Interviewer: The target is a DUF7352 domain-containing protein, possibly just one domain of it.

Target sequence: MAKMVFRESIRVEPTPQAVLIGQARILHMAQGRTNKSRIDIWFEVDAEERTLEEAARYVFAVPTGSRIADDYVYLGTVVMDDDLVWHIYMEGELASVEQLHPR

Starting minibinder: DLEAIVERLRVLHERFVEIAEEIEDAEDDEERREELNEELNDVRDEILEEIFEYIKAAYKVPDEEAAEAARLYQEVQEIQDDVDDLLDAIEEAQ

The predicted pose of the binder on its target:
């Protein structure tokens, strides 16, 4: 199966933002190169067809110490160039064809 | 097929820019700004949908077309980045 890499960009804020990372594998997150107030997220999409509902997910950034609902999914942490640290979470599930906990 | 999606994104991008300029021009008219922000969000949603269509279509191109798909994706990212910059500017001004 062929894989392709895409990029989304989010505001550094706790308000949920729609991005197309559902059923994708997160590769990397970093402060935006040209817009330093944003965080870039690179992801792979596998060979399966996604519907828009399956692809679209709400993500948000919170500072260290924030309360996070049990059903939110951790995606990554980014240290910005002002030394502030943001943790990226997602509502719903981020599924992959790979198993995370093989038995 | 990819070129058609990018052309639709170009049109949506132009509409997005027009609405953003109208919001800037309507600073004293709260009711007008609310209408324009609703329109802006509708266009943003259409842009998201077209980016999703781009991703889906690019996935299906044959290998000999992959380099062109990657080049076109650079323009998709530029549109996305400009839309993001305009949203940031509107948020800051409000």
């Amino acid at each position: 199966m062929a894989k392709m890499v895409f990029r989304e960009s989010i505001r550094v804020e706790p308000t949920p933002q729609a991005v197309l990372i559902g059923q994708a594998r997160i590769l990397h997150m970093a402060q935006g190169r040209t817009n330093k107030s944003r965080i870039d997220i690179w992801f792979e999409v596998d060979a399966e067809e996604r519907t828009l509902e399956e692809a679209a997910r709400y993500v948000f950034a919170v500072p260290t110490g924030s309360r996070i609902a049990d059903d939110y999914v951790y995606l990554g942490t980014v240290v910005m160039d002002d030394d502030l640290v943001w943790h990226i979470y997602m509502e719903g599930e981020l599924a992959s064809v790979e198993q995370l906990h093989p038995r | 097929d990819l070129e058609a999606i990018v052309e639709r994104l170009r049109v949506l991008h132009e509409r997005f820019v027009e609405i953003a300029e109208e919001i800037e021009d309507a600073e004293d008219d709260e009711e007008r700004r609310e209408e324009l922000n609703e329109e802006l969000n509708d266009v943003r949603d259409e842009i998201l949908e077209e980016i999703f269509e781009y991703i889906k279509a690019a996935y299906k191109v044959p290998d000999e077309e992959a380099a062109e798909a990657a080049r076109l994706y650079q323009e998709v990212q530029e549109i996305q980045d400009d839309v993001d910059d305009l949203l940031d500017a509107i948020e800051e001004a409000q």

Designer: All structures and binding outcomes here are computed rather than measured.

Interviewer: Would changing the binder's Leu48 to Pro and Glu91 to Tyr strengthen its grip?

Designer: No, predicted binding stays roughly where it was, so neither is kept. Position 48, in the second helix, shifts from target Leu20 to Leu100 and His101. Position 91, in the third, swaps a salt bridge with target Arg11 for contact with Arg103. The trades may cancel.

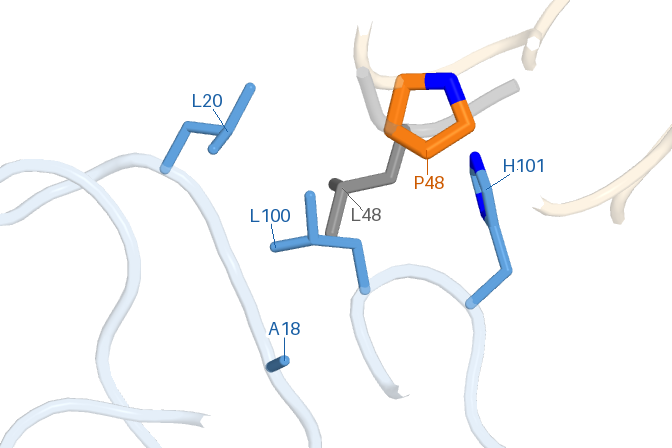
Leu48 to Pro near target Leu20, Leu100 and His101, with the old side chain gray, the new one orange and target residues blue. In every panel, a dashed line is a polar contact in that particular model; only those that persist from model to model count as bonds in the text.

Interviewer: Does Asp81 to Glu improve on the starting design?

Designer: No, predicted binding declines. Asp81, in the third helix, forms a salt bridge with target Arg7. Glutamate keeps the charge, but the variant cannot be placed reliably, so the cause is unclear.

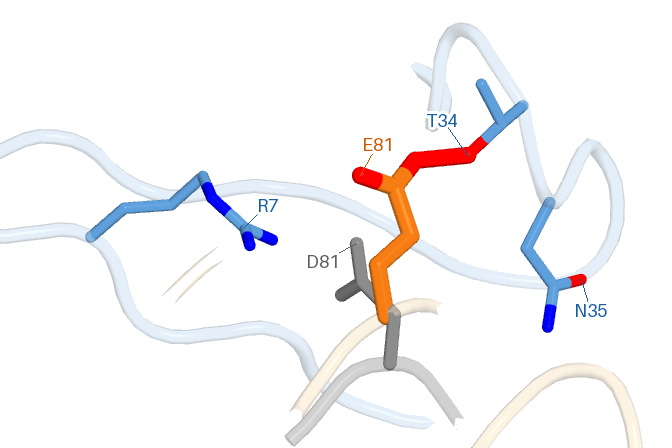
Asp81 to Glu beside target Arg7, Thr34 and Asn35.

Interviewer: Is Phe52 to Gln with Gln77 to Trp a downgrade?

Designer: Yes, a large predicted downgrade, with no dependable binding position. Binder Phe52, in the second helix, nestles among target Leu20, Arg50, Thr51, Leu52 and Ala55, while Gln77 hydrogen-bonds to target Arg7. Losing either the hydrophobic ring or the polar partner could matter.

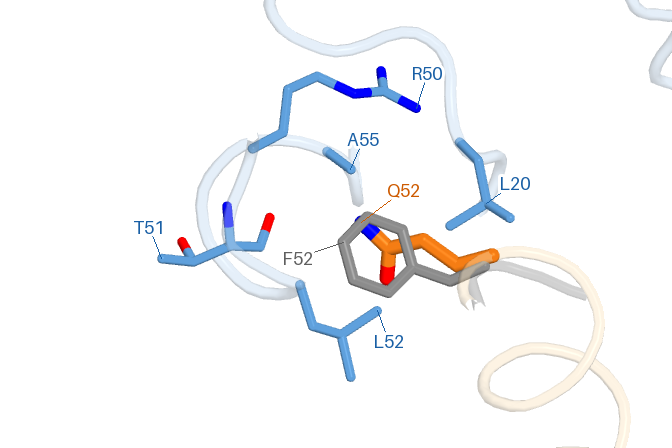
Phe52 to Gln, overlaid on the earlier pose, among target Leu20, Arg50, Thr51, Leu52 and Ala55.

Interviewer: Is binding preserved with Tyr73 to Phe, Asp85 to Glu and Asp88 to Glu?

Designer: No, it's predicted to fall, and the placement is uncertain. Tyr73 touches target Phe6 and hydrogen-bonds to Arg7's backbone. Both aspartates hydrogen-bond to target Asn35, and Asp88 also pairs with Arg11 and Arg38. Removing a hydroxyl and lengthening the acids may upset that geometry.

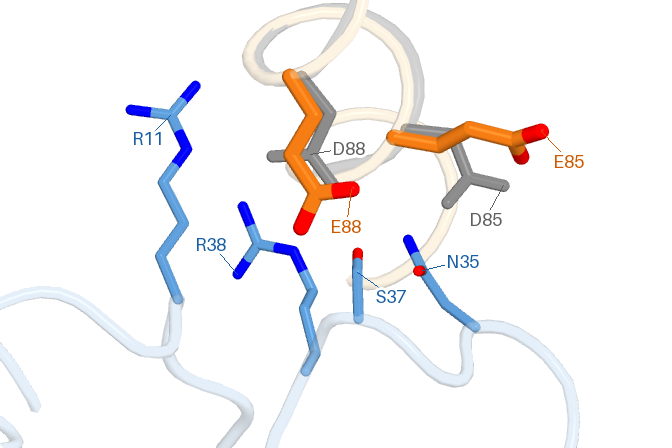
Asp85 to Glu and Asp88 to Glu, overlaid on the earlier pose, near target Arg11, Asn35 and Arg38.

Interviewer: Would Ile55 to Val with Asp81 to Glu tighten the grip?

Designer: No, the predicted grip weakens sharply, again without a trustworthy pose. Ile55 rests against target Phe6. The drop exceeds that for Glu81 alone, suggesting that the shorter valine adds a cost.

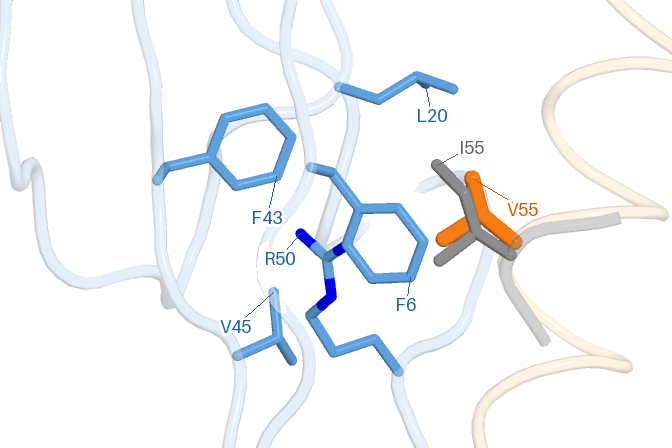
Ile55 to Val near target Phe6, Phe43 and Arg50.

Interviewer: Does binding improve with Glu64 to Ser and Asp84 to His?

Designer: Yes, predicted binding improves greatly, making this the best design so far. Position 64 has no lasting target contact either way. Position 84 gives up its salt bridge with target Arg38, and the histidine lies against Ser9 and Arg38. Binder Tyr59 also loses its hydrogen bond to target Asp46's backbone. A ring may suit that surface, but neither change is tested alone.

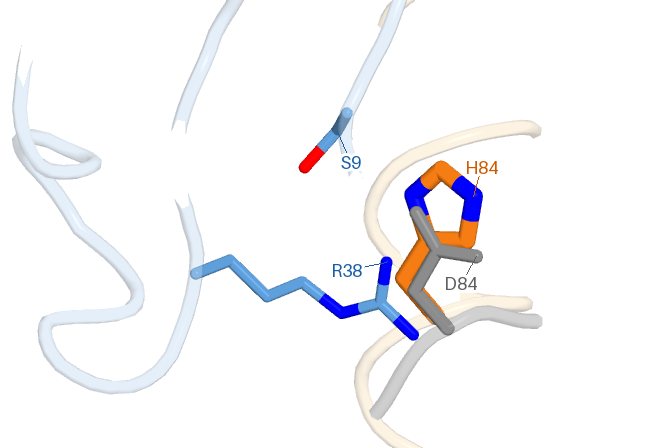
Asp84 to His beside target Ser9 and Arg38.

Interviewer: Are Phe52 to Asn, Gln77 to Arg and Glu91 to Gln together a step down?

Designer: Yes, a steep one in the predictions. Asn52 hydrogen-bonds to target Arg50 and touches Leu52 but loses the ring's other contacts. Arg77 puts positive charge beside target Arg7, probably causing repulsion. Position 91 only grazes target Arg11 either way.

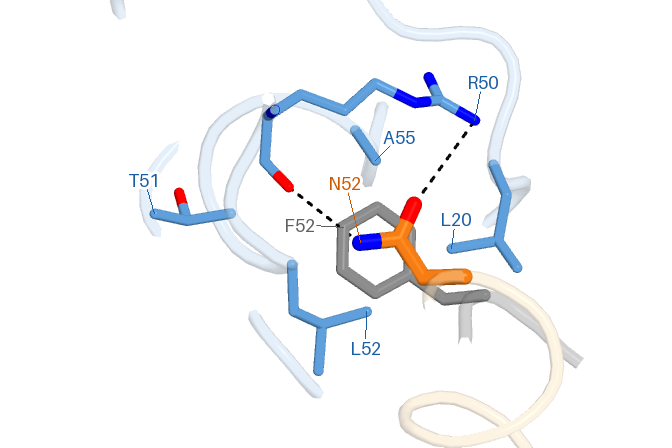
Phe52 to Asn among target Leu20, Arg50, Thr51, Leu52 and Ala55.

Interviewer: Does binding survive Tyr59 to Leu?

Designer: No, it's greatly reduced in the model. Here Tyr59, in the second helix, hydrogen-bonds to the backbone of target Met4 and Val45. Leucine still touches Met4, Phe6 and Val45 but loses those bonds and contact with Lys3 and Glu48. Binder residues 49, 51 and 52 also lose contacts, suggesting a wider loosening.

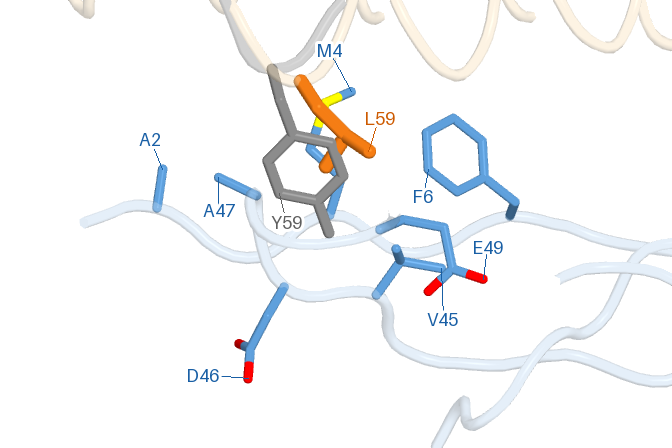
Tyr59 to Leu near target Met4, Phe6 and Val45.

Interviewer: Would Glu49 to Phe, Tyr73 to Val and Glu91 to Arg strengthen the hold?

Designer: No, the predicted hold weakens. Phe49 only brushes target Leu52, which glutamate lay against. Val73 keeps touching target Phe6 but loses the bond to Arg7's backbone, although binder Gln77 gains one. Arg91 sits by target Arg11, where like charges may repel.

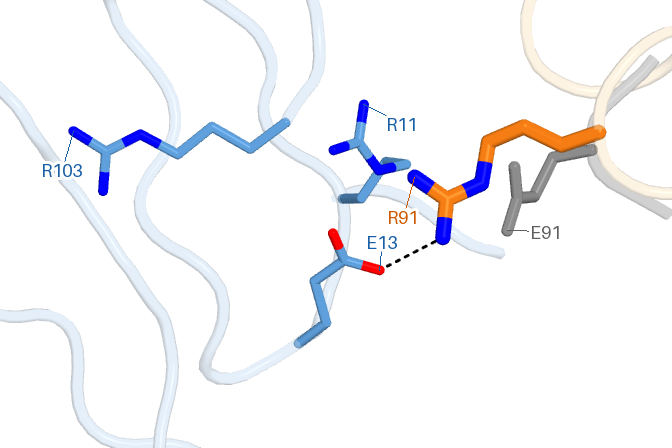
Glu91 to Arg near target Arg11, Glu13 and Arg103.

Interviewer: Do Glu38 to Asp and Asp88 to Gln improve on the best design so far?

Designer: No, predicted binding declines steeply. Binder position 38 loses only a faint contact with target Arg103. The likelier cause is neutral Gln88, which gives up the salt bridges to target Arg11 and Arg38 and the hydrogen bond to Asn35, merely skimming Asn35 and Ser37.

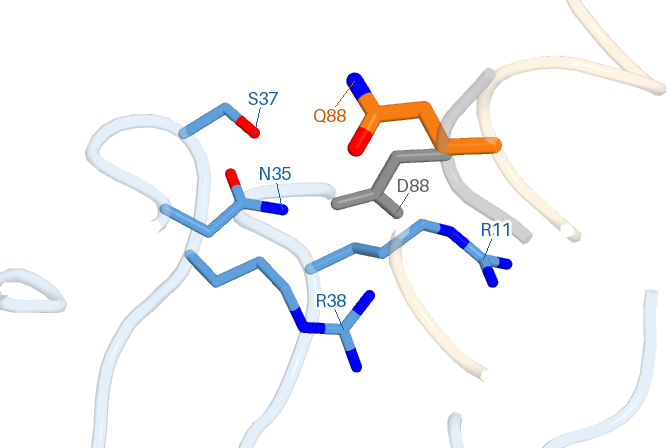
Asp88 to Gln near target Arg11, Asn35, Ser37 and Arg38.

Interviewer: Should Arg44 to Tyr, Ile55 to Gln and Asp85 to Asn count as a downgrade?

Designer: No, a predicted upgrade, and all three are carried forward. Arg44, in the second helix, touched target His101, whereas tyrosine's broad ring also covers Leu100 and Pro102. Gln55 keeps target Phe6, loses Phe43 and adds a hydrogen bond to Arg50. Asn85 retains the bond to target Asn35. Binder His84 and Tyr59 also gain hydrogen bonds, to target Arg38 and Asp46's backbone respectively. The credit cannot be divided.

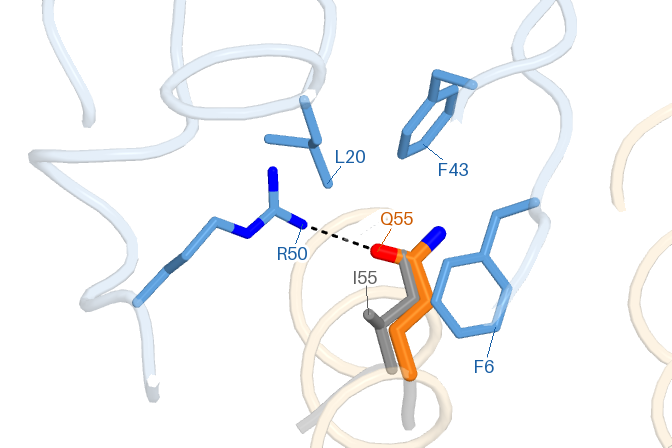
Ile55 to Gln near target Phe6, Phe43 and Arg50.

Interviewer: Is binding preserved with Tyr59 to Leu in this new design?

Designer: Preserved and improved, the model predicts, so leucine is kept. Tyrosine here touched target Met4, Asp46 and Ala47, with backbone hydrogen bonds to the latter two. Leucine loses the bonds but adds Lys3, Phe6 and Val45, and binder Ala58 regains contact with target Met4. The same change hurt earlier, so its value seems to depend on the surrounding residues, perhaps including Gln55 a turn away.

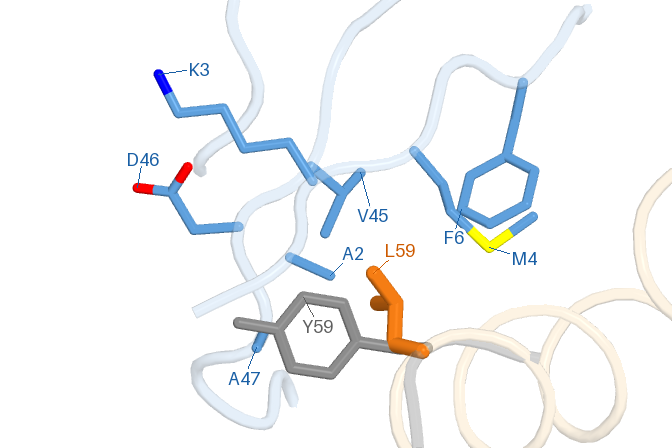
Tyr59 to Leu among target Lys3, Met4, Phe6, Val45, Asp46 and Ala47.

Interviewer: Would Phe52 to Ala, Asp81 to Arg and Leu87 to Val firm up the grip?

Designer: No, the computed grip is far weaker. Ala52 reaches only target Leu20, and Arg81 replaces the salt bridge to target Arg7 with a like charge. Both plausibly hurt. Val87 still touches target Pro102.

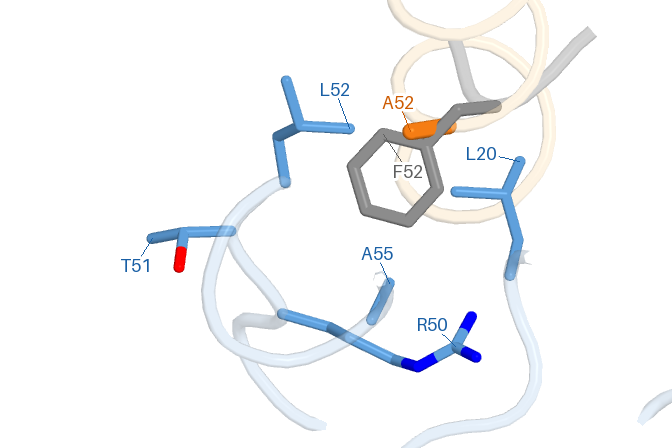
Phe52 to Ala among target Leu20, Arg50, Thr51, Leu52 and Ala55.

Interviewer: Does Phe52 to Val alone improve binding?

Designer: No, predicted binding falls sharply. Valine keeps target Leu20, Thr51 and Leu52 but misses Arg50 and Ala55. Binder Tyr44 and Asp45 also lose interactions around target His101. Being hydrophobic is apparently not enough, and the site seems to need the ring's bulk.

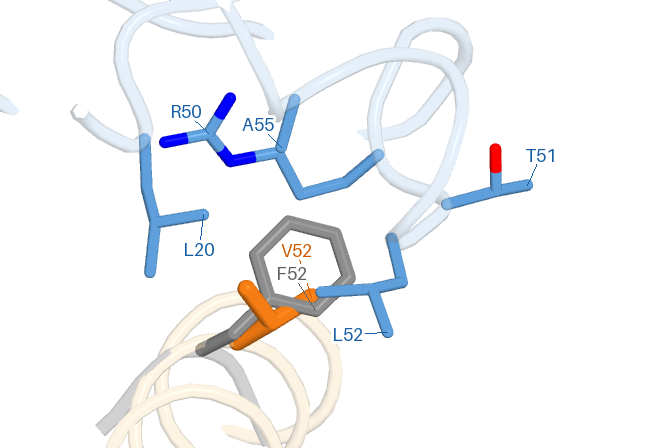
Phe52 to Val among target Leu20, Arg50, Thr51, Leu52 and Ala55.

Interviewer: Is Lys56 to Trp with Leu59 to Phe and Tyr73 to Phe a downgrade?

Designer: Yes, a predicted downgrade. Lys56 only skimmed target Arg50, while tryptophan spreads from Ala47 to Arg50. However, Phe59 loses target Phe6, and Phe73 lacks the hydroxyl that bonded to Arg7's backbone. Those losses may outweigh the added surface.

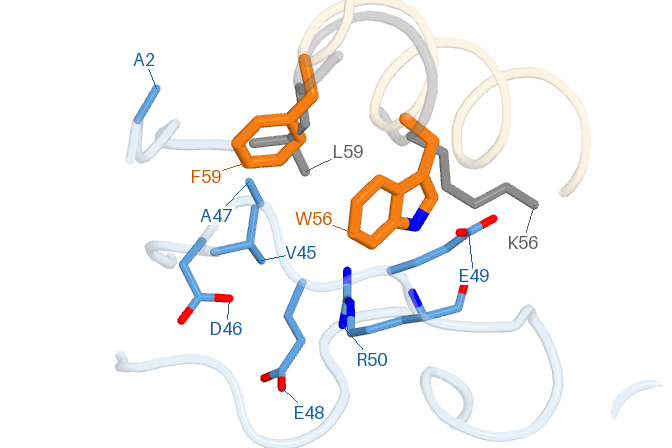
Leu59 to Phe and Lys56 to Trp near target Val45, Asp46, Ala47 and Arg50.

Interviewer: Is binding preserved with Asp81 to Glu in the best design so far?

Designer: Yes, essentially preserved in the prediction, and aspartate stays. Glutamate keeps the salt bridge with target Arg7 and also leans against it. This interface seems to tolerate the extra length better than the starting one did.

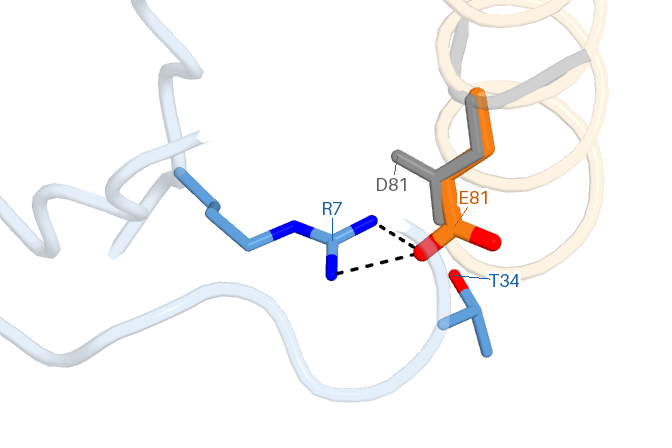
Asp81 to Glu beside target Arg7 and Thr34.

Interviewer: Which design is best overall?

Designer: The one from round twelve, carrying Arg44 to Tyr, Ile55 to Gln, Tyr59 to Leu, Glu64 to Ser, Asp84 to His and Asp85 to Asn. It is predicted to bind far better than the start, with a confidently modelled interface.

Its sequence: DLEAIVERLRVLHERFVEIAEEIEDAEDDEERREELNEELNDVYDEILEEIFEYQKAALKVPDSEAAEAARLYQEVQEIQDDVHNLLDAIEEAQ

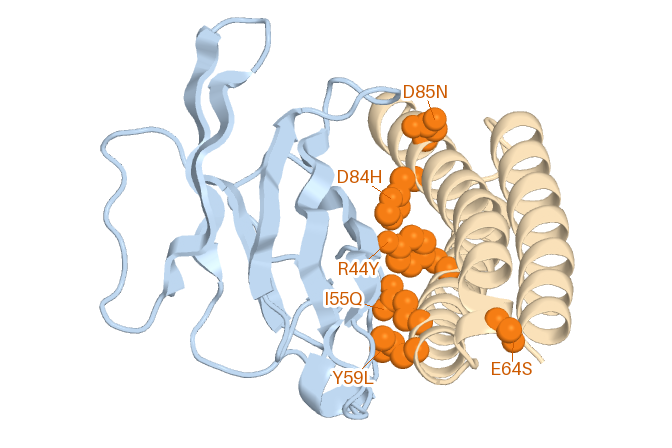
The final complex, target pale blue and binder pale orange, with side chains that differ from the start as orange spheres.

Interviewer: What does this target want from a binder?

Designer: Along the binder's second helix, the predictions favor a large aromatic at 52, against target Leu20 and Leu52. They also favor Tyr44 over target Leu100 to Pro102 and Gln55 reaching Arg50, though these were only tested in a group. With those in place, leucine suits position 59, near target Met4, Phe6 and Val45.

Along the third helix, they favor partners for the target's arginines: an acid at 81 and hydrogen bonds from Tyr73 and Gln77 for Arg7, Asp88 for Arg11 and Arg38, and probably His84 against Arg38. Above all, they argue against shrinking Phe52. Less certainly, since these changes came in combinations, they disfavor neutralizing Asp88, removing Tyr73's hydroxyl, and placing positive charge at 77, 81 or 91.